# Designing an antibody Fv against a bacterial acyl carrier protein

Target, acyl carrier protein: MEKQFYEILENILETKVDENTNLSMENCKNWTSLAHIDIIMSLEEEFEIKFNKEDLSLLKSQSALLEKIQTLKAEK

Starting Fv: VH: EVQLQQSGAELVRAGSSVKMSCKASGYTFTKYYMNWVKQRPGQGLEWIGYIKPRDGKTKYNEKFKGKTTLTVDKSSSTAYMQLRSLTSEDSAVYFCARPLRPLSHHALAYWGQGTTLTVSS VL: DIQMTQTTSSLSASLGDRVTISCRASQDVRLGLNWYQQKPDGTVSLLIYYISNLLSGVPSRFSGSGSGTDYSLTISNLEQEDIATYFCQQVKYLPRTFGGGTKLEIK

The two are predicted to dock like this:
Amino acid sequence: MEKQFYEILENILETKVDENTNLSMENCKNWTSLAHIDIIMSLEEEFEIKFNKEDLSLLKSQSALLEKIQTLKAEK
Amino acid sequence: EVQLQQSGAELVRAGSSVKMSCKASGYTFTKYYMNWVKQRPGQGLEWIGYIKPRDGKTKYNEKFKGKTTLTVDKSSSTAYMQLRSLTSEDSAVYFCARPLRPLSHHALAYWGQGTTLTVSS
Amino acid sequence: DIQMTQTTSSLSASLGDRVTISCRASQDVRLGLNWYQQKPDGTVSLLIYYISNLLSGVPSRFSGSGSGTDYSLTISNLEQEDIATYFCQQVKYLPRTFGGGTKLEIK
Repeated sequence: MEKQFYEILENILETKVDENTNLSMENCKNWTSLAHIDIIMSLEEEFEIKFNKEDLSLLKSQSALLEKIQTLKAEK
Repeated sequence: EVQLQQSGAELVRAGSSVKMSCKASGYTFTKYYMNWVKQRPGQGLEWIGYIKPRDGKTKYNEKFKGKTTLTVDKSSSTAYMQLRSLTSEDSAVYFCARPLRPLSHHALAYWGQGTTLTVSS
Repeated sequence: DIQMTQTTSSLSASLGDRVTISCRASQDVRLGLNWYQQKPDGTVSLLIYYISNLLSGVPSRFSGSGSGTDYSLTISNLEQEDIATYFCQQVKYLPRTFGGGTKLEIK
């Protein structure tokens, strides 16, 4: 699960992403609004989850996204 | 410049199979998914599925599962679609299309010219 | 499957008109909504992706909007070259589905 999460972000952001990076829209130049949409949709498809509308504006970091995915997977 | 060149029109008998091609140029073939789309005369577009050229992984619209097989030849940068057990319902124009980004869900930015398939009884 | 409905199958307008083409999804497709143009010769082109993002090279008279289940493509100053059929597409859910198309003609 975490491996696929990091790979998706690496592909979209075109930079190294692992458990030691703390990337967010605030500190990662490539994490633009369009990249964010790509990230959200790719994660929804890969993990078969659905983020709500508020999640698009609230989940703007690597850690926030991973935590939310884990929560949503536990609810299934 | 990205180009998708599709094979020529096909006229085939019902019950047979056909395999059409889509040759890609102007980009790294293995980086992007290849999608296929069906359009029957006077009708809209139906998404058939995609193939990831790097490892051959496919995703099909359930409607076309069993009818279609998507493959690639990485050495020639060519994607293929085979249709089997042809009926008149398979008569259509078939397009290959590449997404804008190397993401499966992204918009299809580049389209081939289409291959017309006519199935005769 | 998500149904994408373009209730207007054919639309006639005059050169210079502002034209709006509608697309309705059977459920919320969020940002996963694209627009395509198919010219009379069969050529298909991407116009807009993720609701409102104009593909590079597409004239600025094209714009997209919408949310939830209701989406629109607008042409602000209709030109002869805009004679085509326009399709919406959702990519939020599998299978990806297209609307039935709206054929645009010049009066």

The site is mostly helical, mixing hydrophobic L34, I37 and M41 with acidic D38, E44, E45 and E46. Around them lie N11, I12, S42, K53 and the loop residues K50 and F51.

Binder residues are marked VH or VL and numbered sequentially along each chain; unmarked residues are the target's. All structures and binding effects here are computed, not measured. Each step starts from the parent sequence, the best design so far.

## Step 1

VL G32W and VL L94D replace residues that graze M41 and E45, respectively. Predicted affinity decreases sharply relative to the parent sequence, and no reliable pose emerges. Tryptophan may not fit the glycine's space, and aspartate may repel E45.

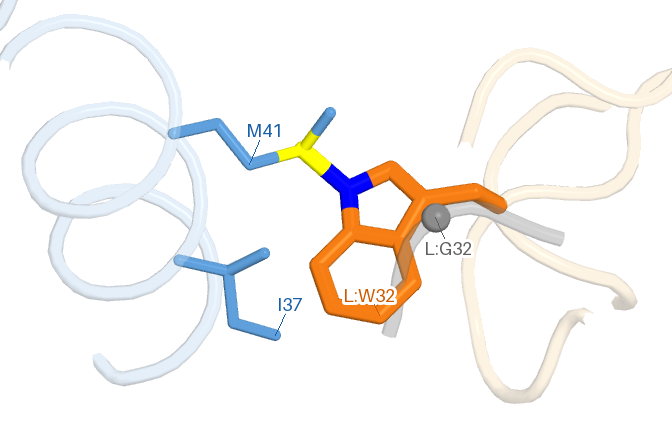
VL G32W with target I37 and M41, showing the old side chain in gray, the new in orange and target residues in blue. In every panel, a dashed line is a polar contact in that particular model; the text goes by what most predictions agree on, which may be fewer bonds.

## Step 2

VH L103G and VH S104L alter a leucine against I12 and D38 and a serine hydrogen-bonded to E45. VL Y49S and VL Y50Q replace tyrosines touching L34; the second also covers I37 and M41 and hydrogen-bonds to D38. With these in the binder, predicted affinity falls.

VL Q50 keeps the D38 bond but loses M41, VL S49 loses contact, and VH H105 and VH H106 lose their contacts. New ones, such as VH L104 against S42 and E45, apparently cannot compensate.

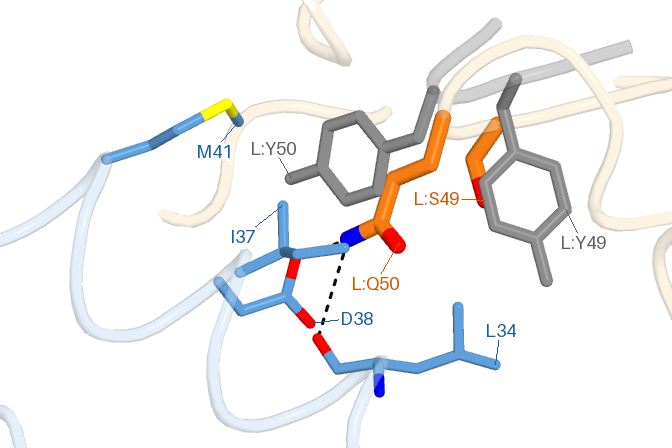
VL Y50Q and VL Y49S with target L34, I37, D38 and M41.

## Step 3

VH S104P removes the E45 hydrogen bond, and VH H105L replaces a ring resting against M41 and S42. In simulations, the variant is predicted to bind far less favorably than the parent sequence. Its placement is uncertain; proline here may distort CDR-H3.

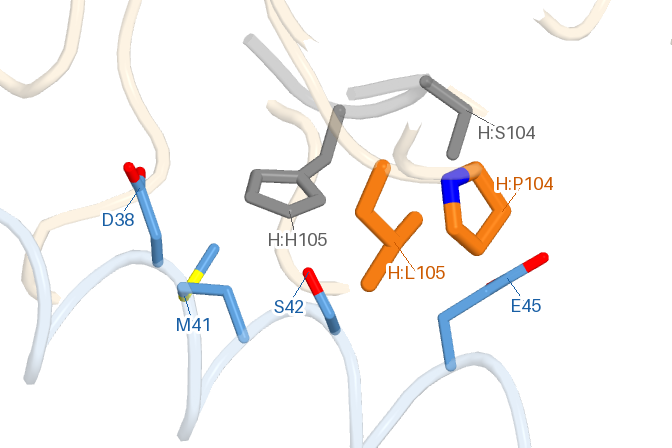
VH H105L and VH S104P with target D38, M41, S42 and E45.

## Step 4

VL L31F enlarges a residue touching I37, while VL Y50K replaces the tyrosine spanning L34, I37, D38 and M41. Our model suggests that the pair greatly hinders recognition, and it finds no dependable pose. Lysine could pair with D38 but probably covers the hydrophobic neighbors poorly.

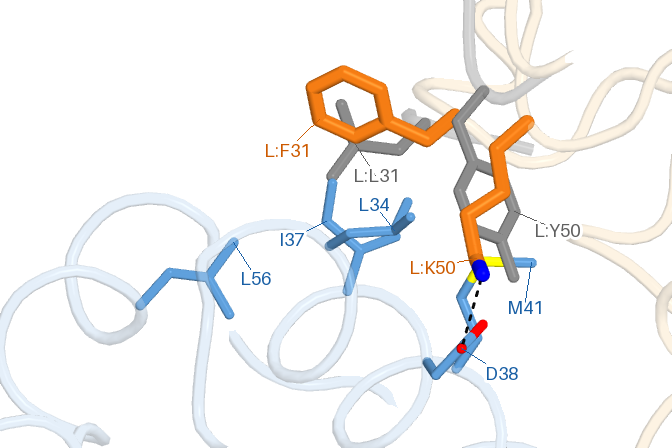
VL Y50K and VL L31F with target L34, I37, D38, M41 and L56.

## Step 5

VH R101V removes a salt bridge to D38 and a hydrogen bond to the I12 backbone. VH L103F, VH H105Y and VL Y50W enlarge residues lying against I12, S42 and I37, respectively, among others. Predicted affinity decreases, with no trustworthy pose. Lost polar anchoring and crowding are both plausible causes.

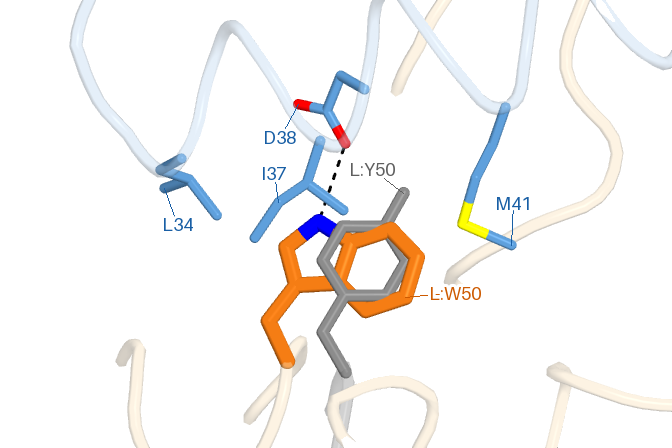
VL Y50W with target L34, I37, D38 and M41.

## Step 6

VH H105F changes the ring against M41 and S42, and VL K92Y removes a salt bridge to E44. When both go in, modelled affinity falls. VH F105 keeps the histidine's contacts and VL Y92 lies against K50, which may not repay the lost charge pair.

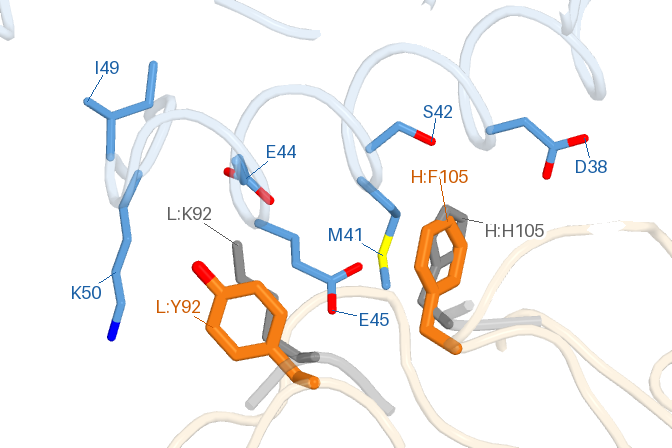
VH H105F and VL K92Y with target M41, S42, E44 and K50.

## Step 7

VH S104V and VH H106F remove hydrogen bonds to E45 and D38, respectively. VH A107V changes a noncontacting residue, and VL L31Y one touching I37. In simulations, this variant is predicted to bind more favorably, and it becomes the parent sequence.

CDR-H3 rearranges its contacts: VH V104 takes over I12 and D38 from VH L103, which shifts to N11. VH F106 covers M41 and S42, while VH H105 hydrogen-bonds to E45. VL Y31 stays against I37, and VH V107 makes no contact. Better hydrophobic coverage is a likely reason, though no substitution is isolated.

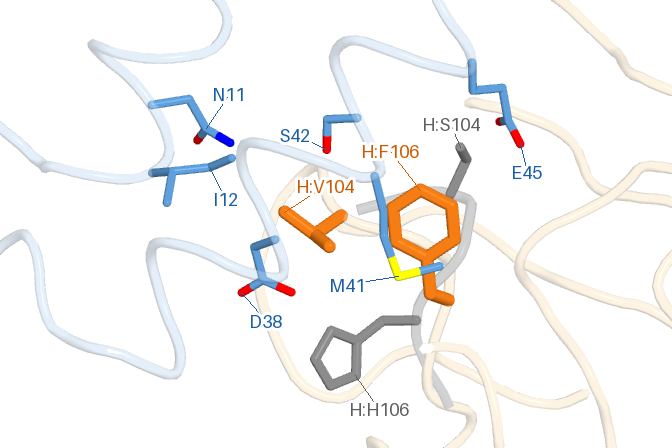
VH H106F and VH S104V with target N11, I12, D38, M41, S42 and E45.

## Step 8

VL Y49A shortens a framework residue now only brushing L34, and VL L94M replaces a leucine against E45. Our model suggests that recognition is essentially unaffected, so the parent sequence stays. VL A49 still brushes L34 and VL M94 loses contact. Both original side chains seem dispensable, although added packing by VH R101 may mask a cost.

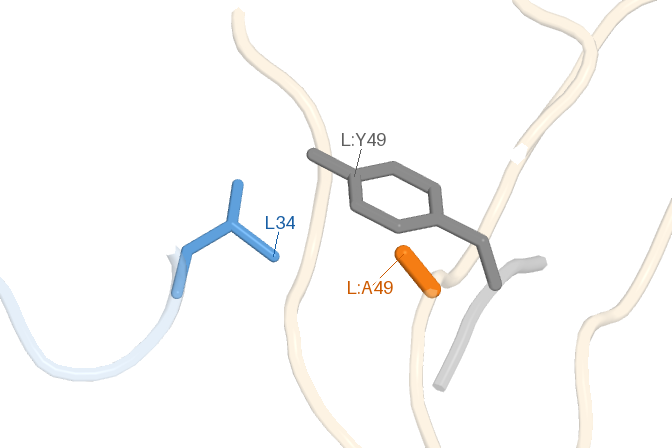
VL Y49A with target L34.

## Step 9

VH R101G removes the side chain linking D38 and the I12 backbone, and VL L94N replaces the leucine beside E45. Predicted affinity decreases steeply, and the complex cannot be placed reliably. Since VL L94 gave up its contact harmlessly in step 8, the missing arginine is the likelier cause.

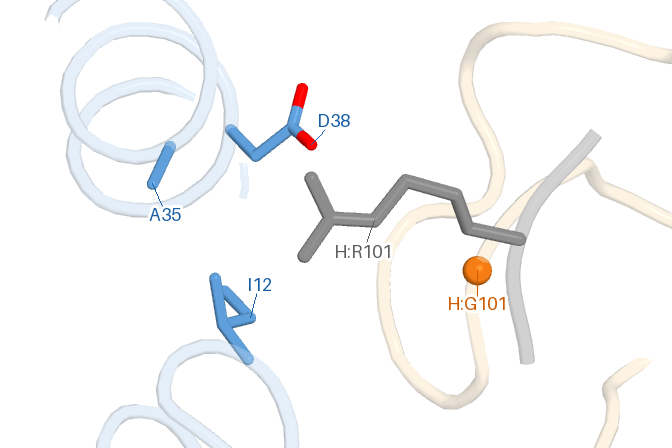
VH R101G with target I12, A35 and D38.

## Step 10

VH V104D and VH F106S put polar groups where the parent sequence covers I12, D38, M41 and S42. VL R30K alters an arginine contacting E44, F51 and L56, and VL Y50R replaces the tyrosine at I37, D38 and M41. With these four, computed affinity falls sharply, and no convincing pose remains. Lost hydrophobic cover and an aspartate facing D38 could both contribute.

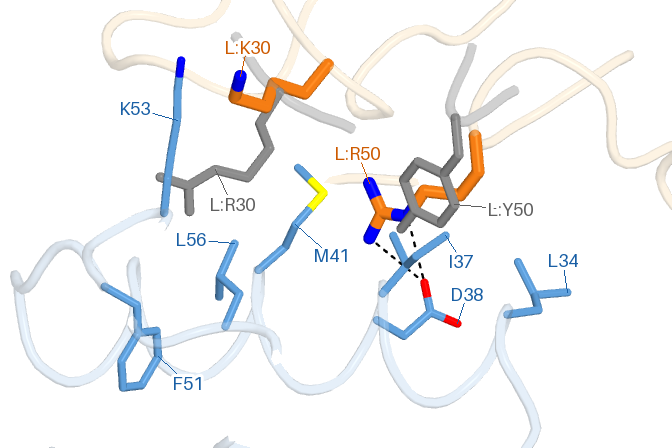
VL Y50R and VL R30K with target I37, D38, M41, F51 and L56.

## Step 11

VH V104R and VH F106Q replace the residues covering I12 and M41. VL L94F and VL R96N change E45's packing and salt-bridge partners. In simulations, the variant is predicted to bind much less favorably.

The new VH side chains only skim the target. VL F94 still meets E45, but VL N96 makes no contact, and VH R101 loses its I12 bond. Weaker packing and the lost salt bridge probably add up.

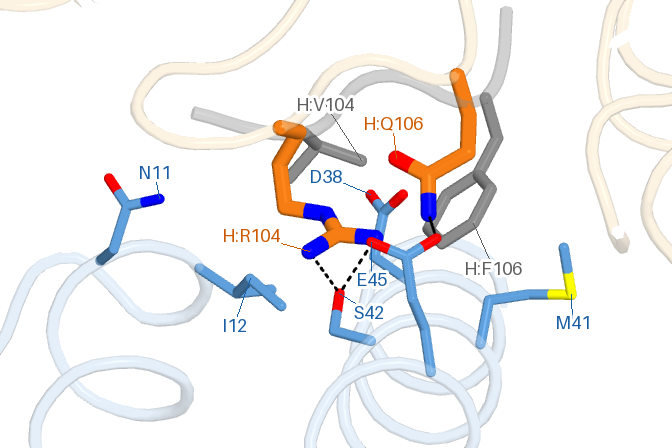
VH V104R and VH F106Q with target N11, I12, M41, S42 and E45.

## Step 12

VH A109G changes a noncontacting residue. VL K92Y returns, replacing a lysine that now only grazes M41, E44 and K50. Our model suggests that the pair enhances recognition, and it is carried forward.

VL Y92 lies against E44 and K50, hydrogen-bonding to both, to K50 through its own backbone. VL D28 regains a salt bridge to K53, while VL R30 loses one to E44. Unlike in step 6, the lysine has no salt bridge to give up, which may explain the difference, though the accompanying substitution differs too.

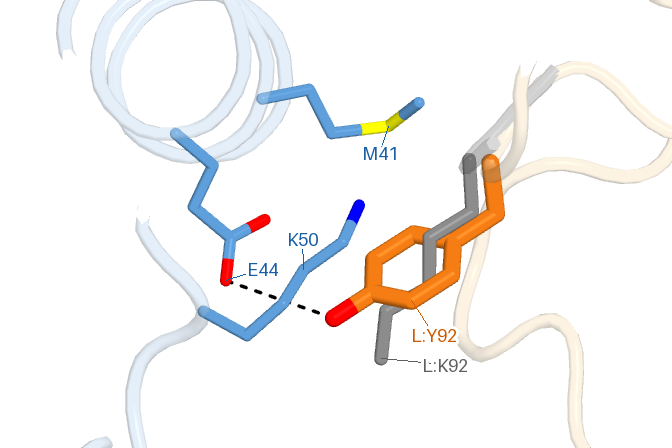
VL K92Y with target M41, E44 and K50.

## Step 13

VH Y50T, VH H105F and VH F106V replace residues that, respectively, graze E45, hydrogen-bond to it, and cover it along with M41 and S42. VL N53E adds a charge against L34. Predicted affinity decreases greatly.

VH T50 and VH V106 make no contact, VH F105 touches E45 without bonding, and VL E53 stays against L34. Valine is probably too short to replace the ring over M41.

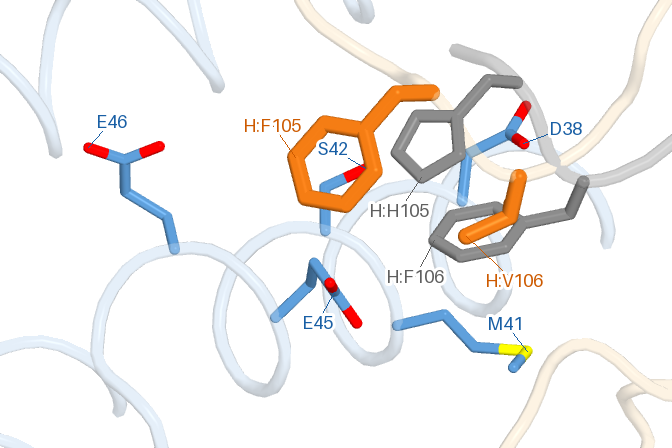
VH F106V and VH H105F with target M41, S42 and E45.

## Step 14

VH L103I and VH F106L alter contacts with N11 and with M41, S42 and E45. VL R30T replaces an arginine bonded to the F51 backbone, and VL Y50G removes the ring at I37, D38 and M41. With these installed, modelled affinity falls steeply, leaving no credible pose. Losing both rings over M41 is a likely reason.

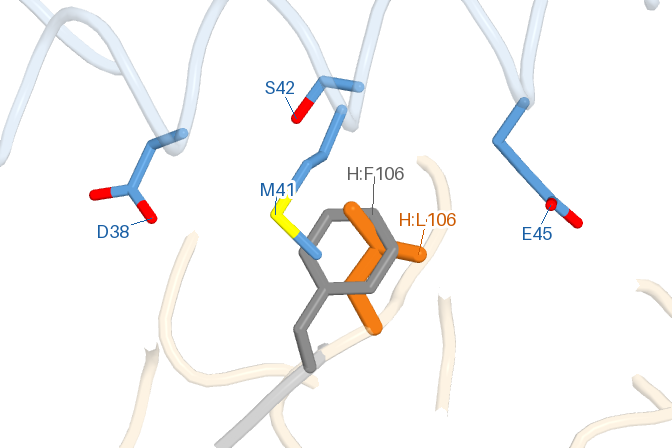
VH F106L with target D38, M41, S42 and E45.

## Step 15

VH K31R, VH K57R and VL L55H change residues without stable contacts, while VH H105P removes a hydrogen bond to E45. In simulations, the variant is predicted to bind more favorably, and it becomes the parent sequence.

VH R57 forms a salt bridge with E46, VH R31 grazes N11, VH P105 grazes E45, and VL H55 makes no contact. VH R101 adds packing against I12. The new charge pair may help, and proline may stabilize the loop, but their effects are not separated.

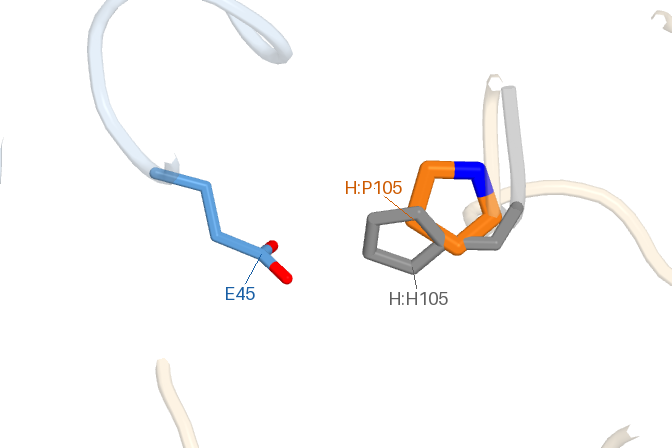
VH H105P with target E45.

## Step 16

VH R54E changes a noncontacting residue, and VH L103G removes a side chain against N11. VL R30G removes contacts with F51 and K53, and VL Y92R replaces the tyrosine bonded to E44 and K50. Our model suggests little effect on recognition, so none is kept.

VH G103 barely reaches N11 and VL G30 loses contact. VL R92 salt-bridges E44 and takes over the F51 backbone bond, apparently compensating. Removing a positive charge near K53 may also offset losses.

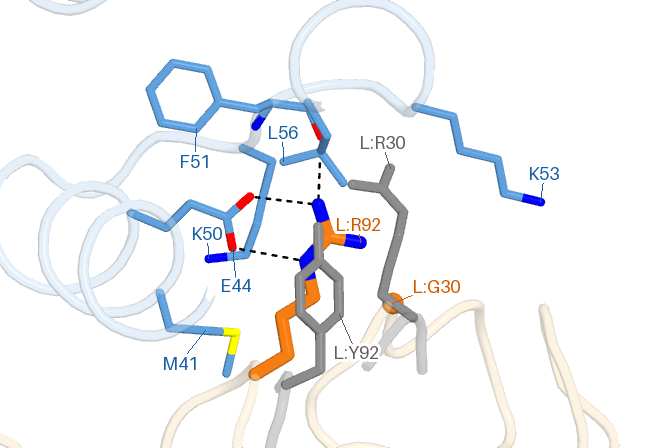
VL Y92R and VL R30G with target M41, E44, K50, F51 and K53.

## Step 17

VH K52R and VH R54S change CDR-H2 residues with no stable target contact. Predicted affinity is maintained, and the parent sequence stays. Neither replacement reaches the target, which likely explains the result.

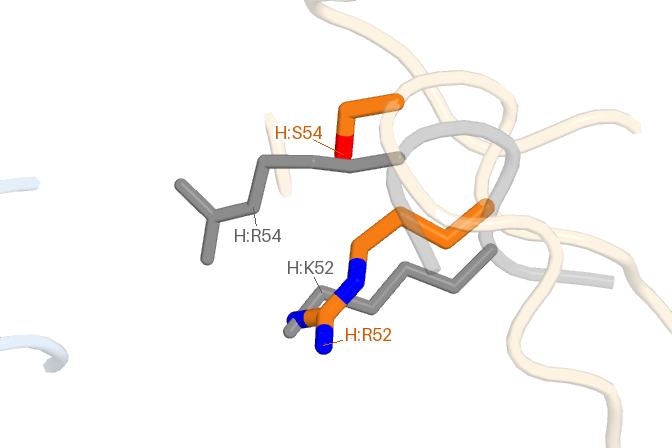
VH K52R and VH R54S, with no target residue close enough to draw.

## Step 18

VL Y49D replaces a ring against L34, VL Y92W the tyrosine bonded to E44 and K50, and VL Y93F another touching K50. VL R96F removes the E45 salt bridge. With these in place, predicted affinity falls sharply, and the pose is unresolved. Stripping polar partners from E44 and E45 may be responsible.

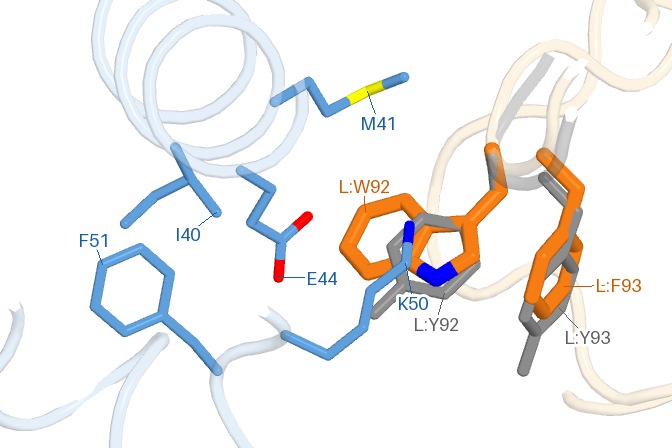
VL Y92W and VL Y93F with target M41, E44, K50 and F51.

## What the target favors

The best design comes from step 15 and retains the substitutions of steps 7 and 12. It is predicted to bind far better than the starting Fv, with a confidently modelled interface.

Final Fv: VH: EVQLQQSGAELVRAGSSVKMSCKASGYTFTRYYMNWVKQRPGQGLEWIGYIKPRDGRTKYNEKFKGKTTLTVDKSSSTAYMQLRSLTSEDSAVYFCARPLRPLVPFVLGYWGQGTTLTVSS VL: DIQMTQTTSSLSASLGDRVTISCRASQDVRYGLNWYQQKPDGTVSLLIYYISNLHSGVPSRFSGSGSGTDYSLTISNLEQEDIATYFCQQVYYLPRTFGGGTKLEIK

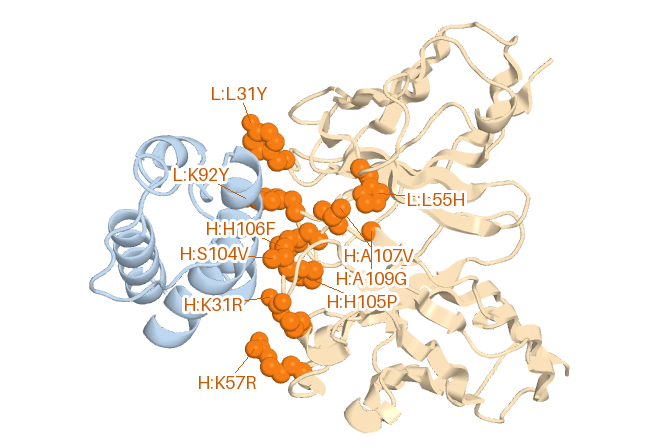
The final complex, with the target in pale blue, the binder in pale orange and side chains that differ from the start as orange spheres.

The predictions favor hydrophobic cover at the center: aromatic VH F106 and VL Y50 over M41, VL Y31 against I37, and compact VH V104 against I12. Around this, they favor arginines facing acids, with VH R101 at D38, VL R96 at E45 and VH R57 at E46. VL position 92 suits a polar partner for E44, tyrosine or possibly arginine, and VL D28 complements K53.

The predictions argue against charging VH V104, shrinking VH F106, or replacing VL Y50, VH R101 or VL R96. They show more tolerance at VH positions 52 and 54 and, for some replacements, at VH 103 and VL 49 and 94. Because substitutions always come in groups, these preferences remain inferences.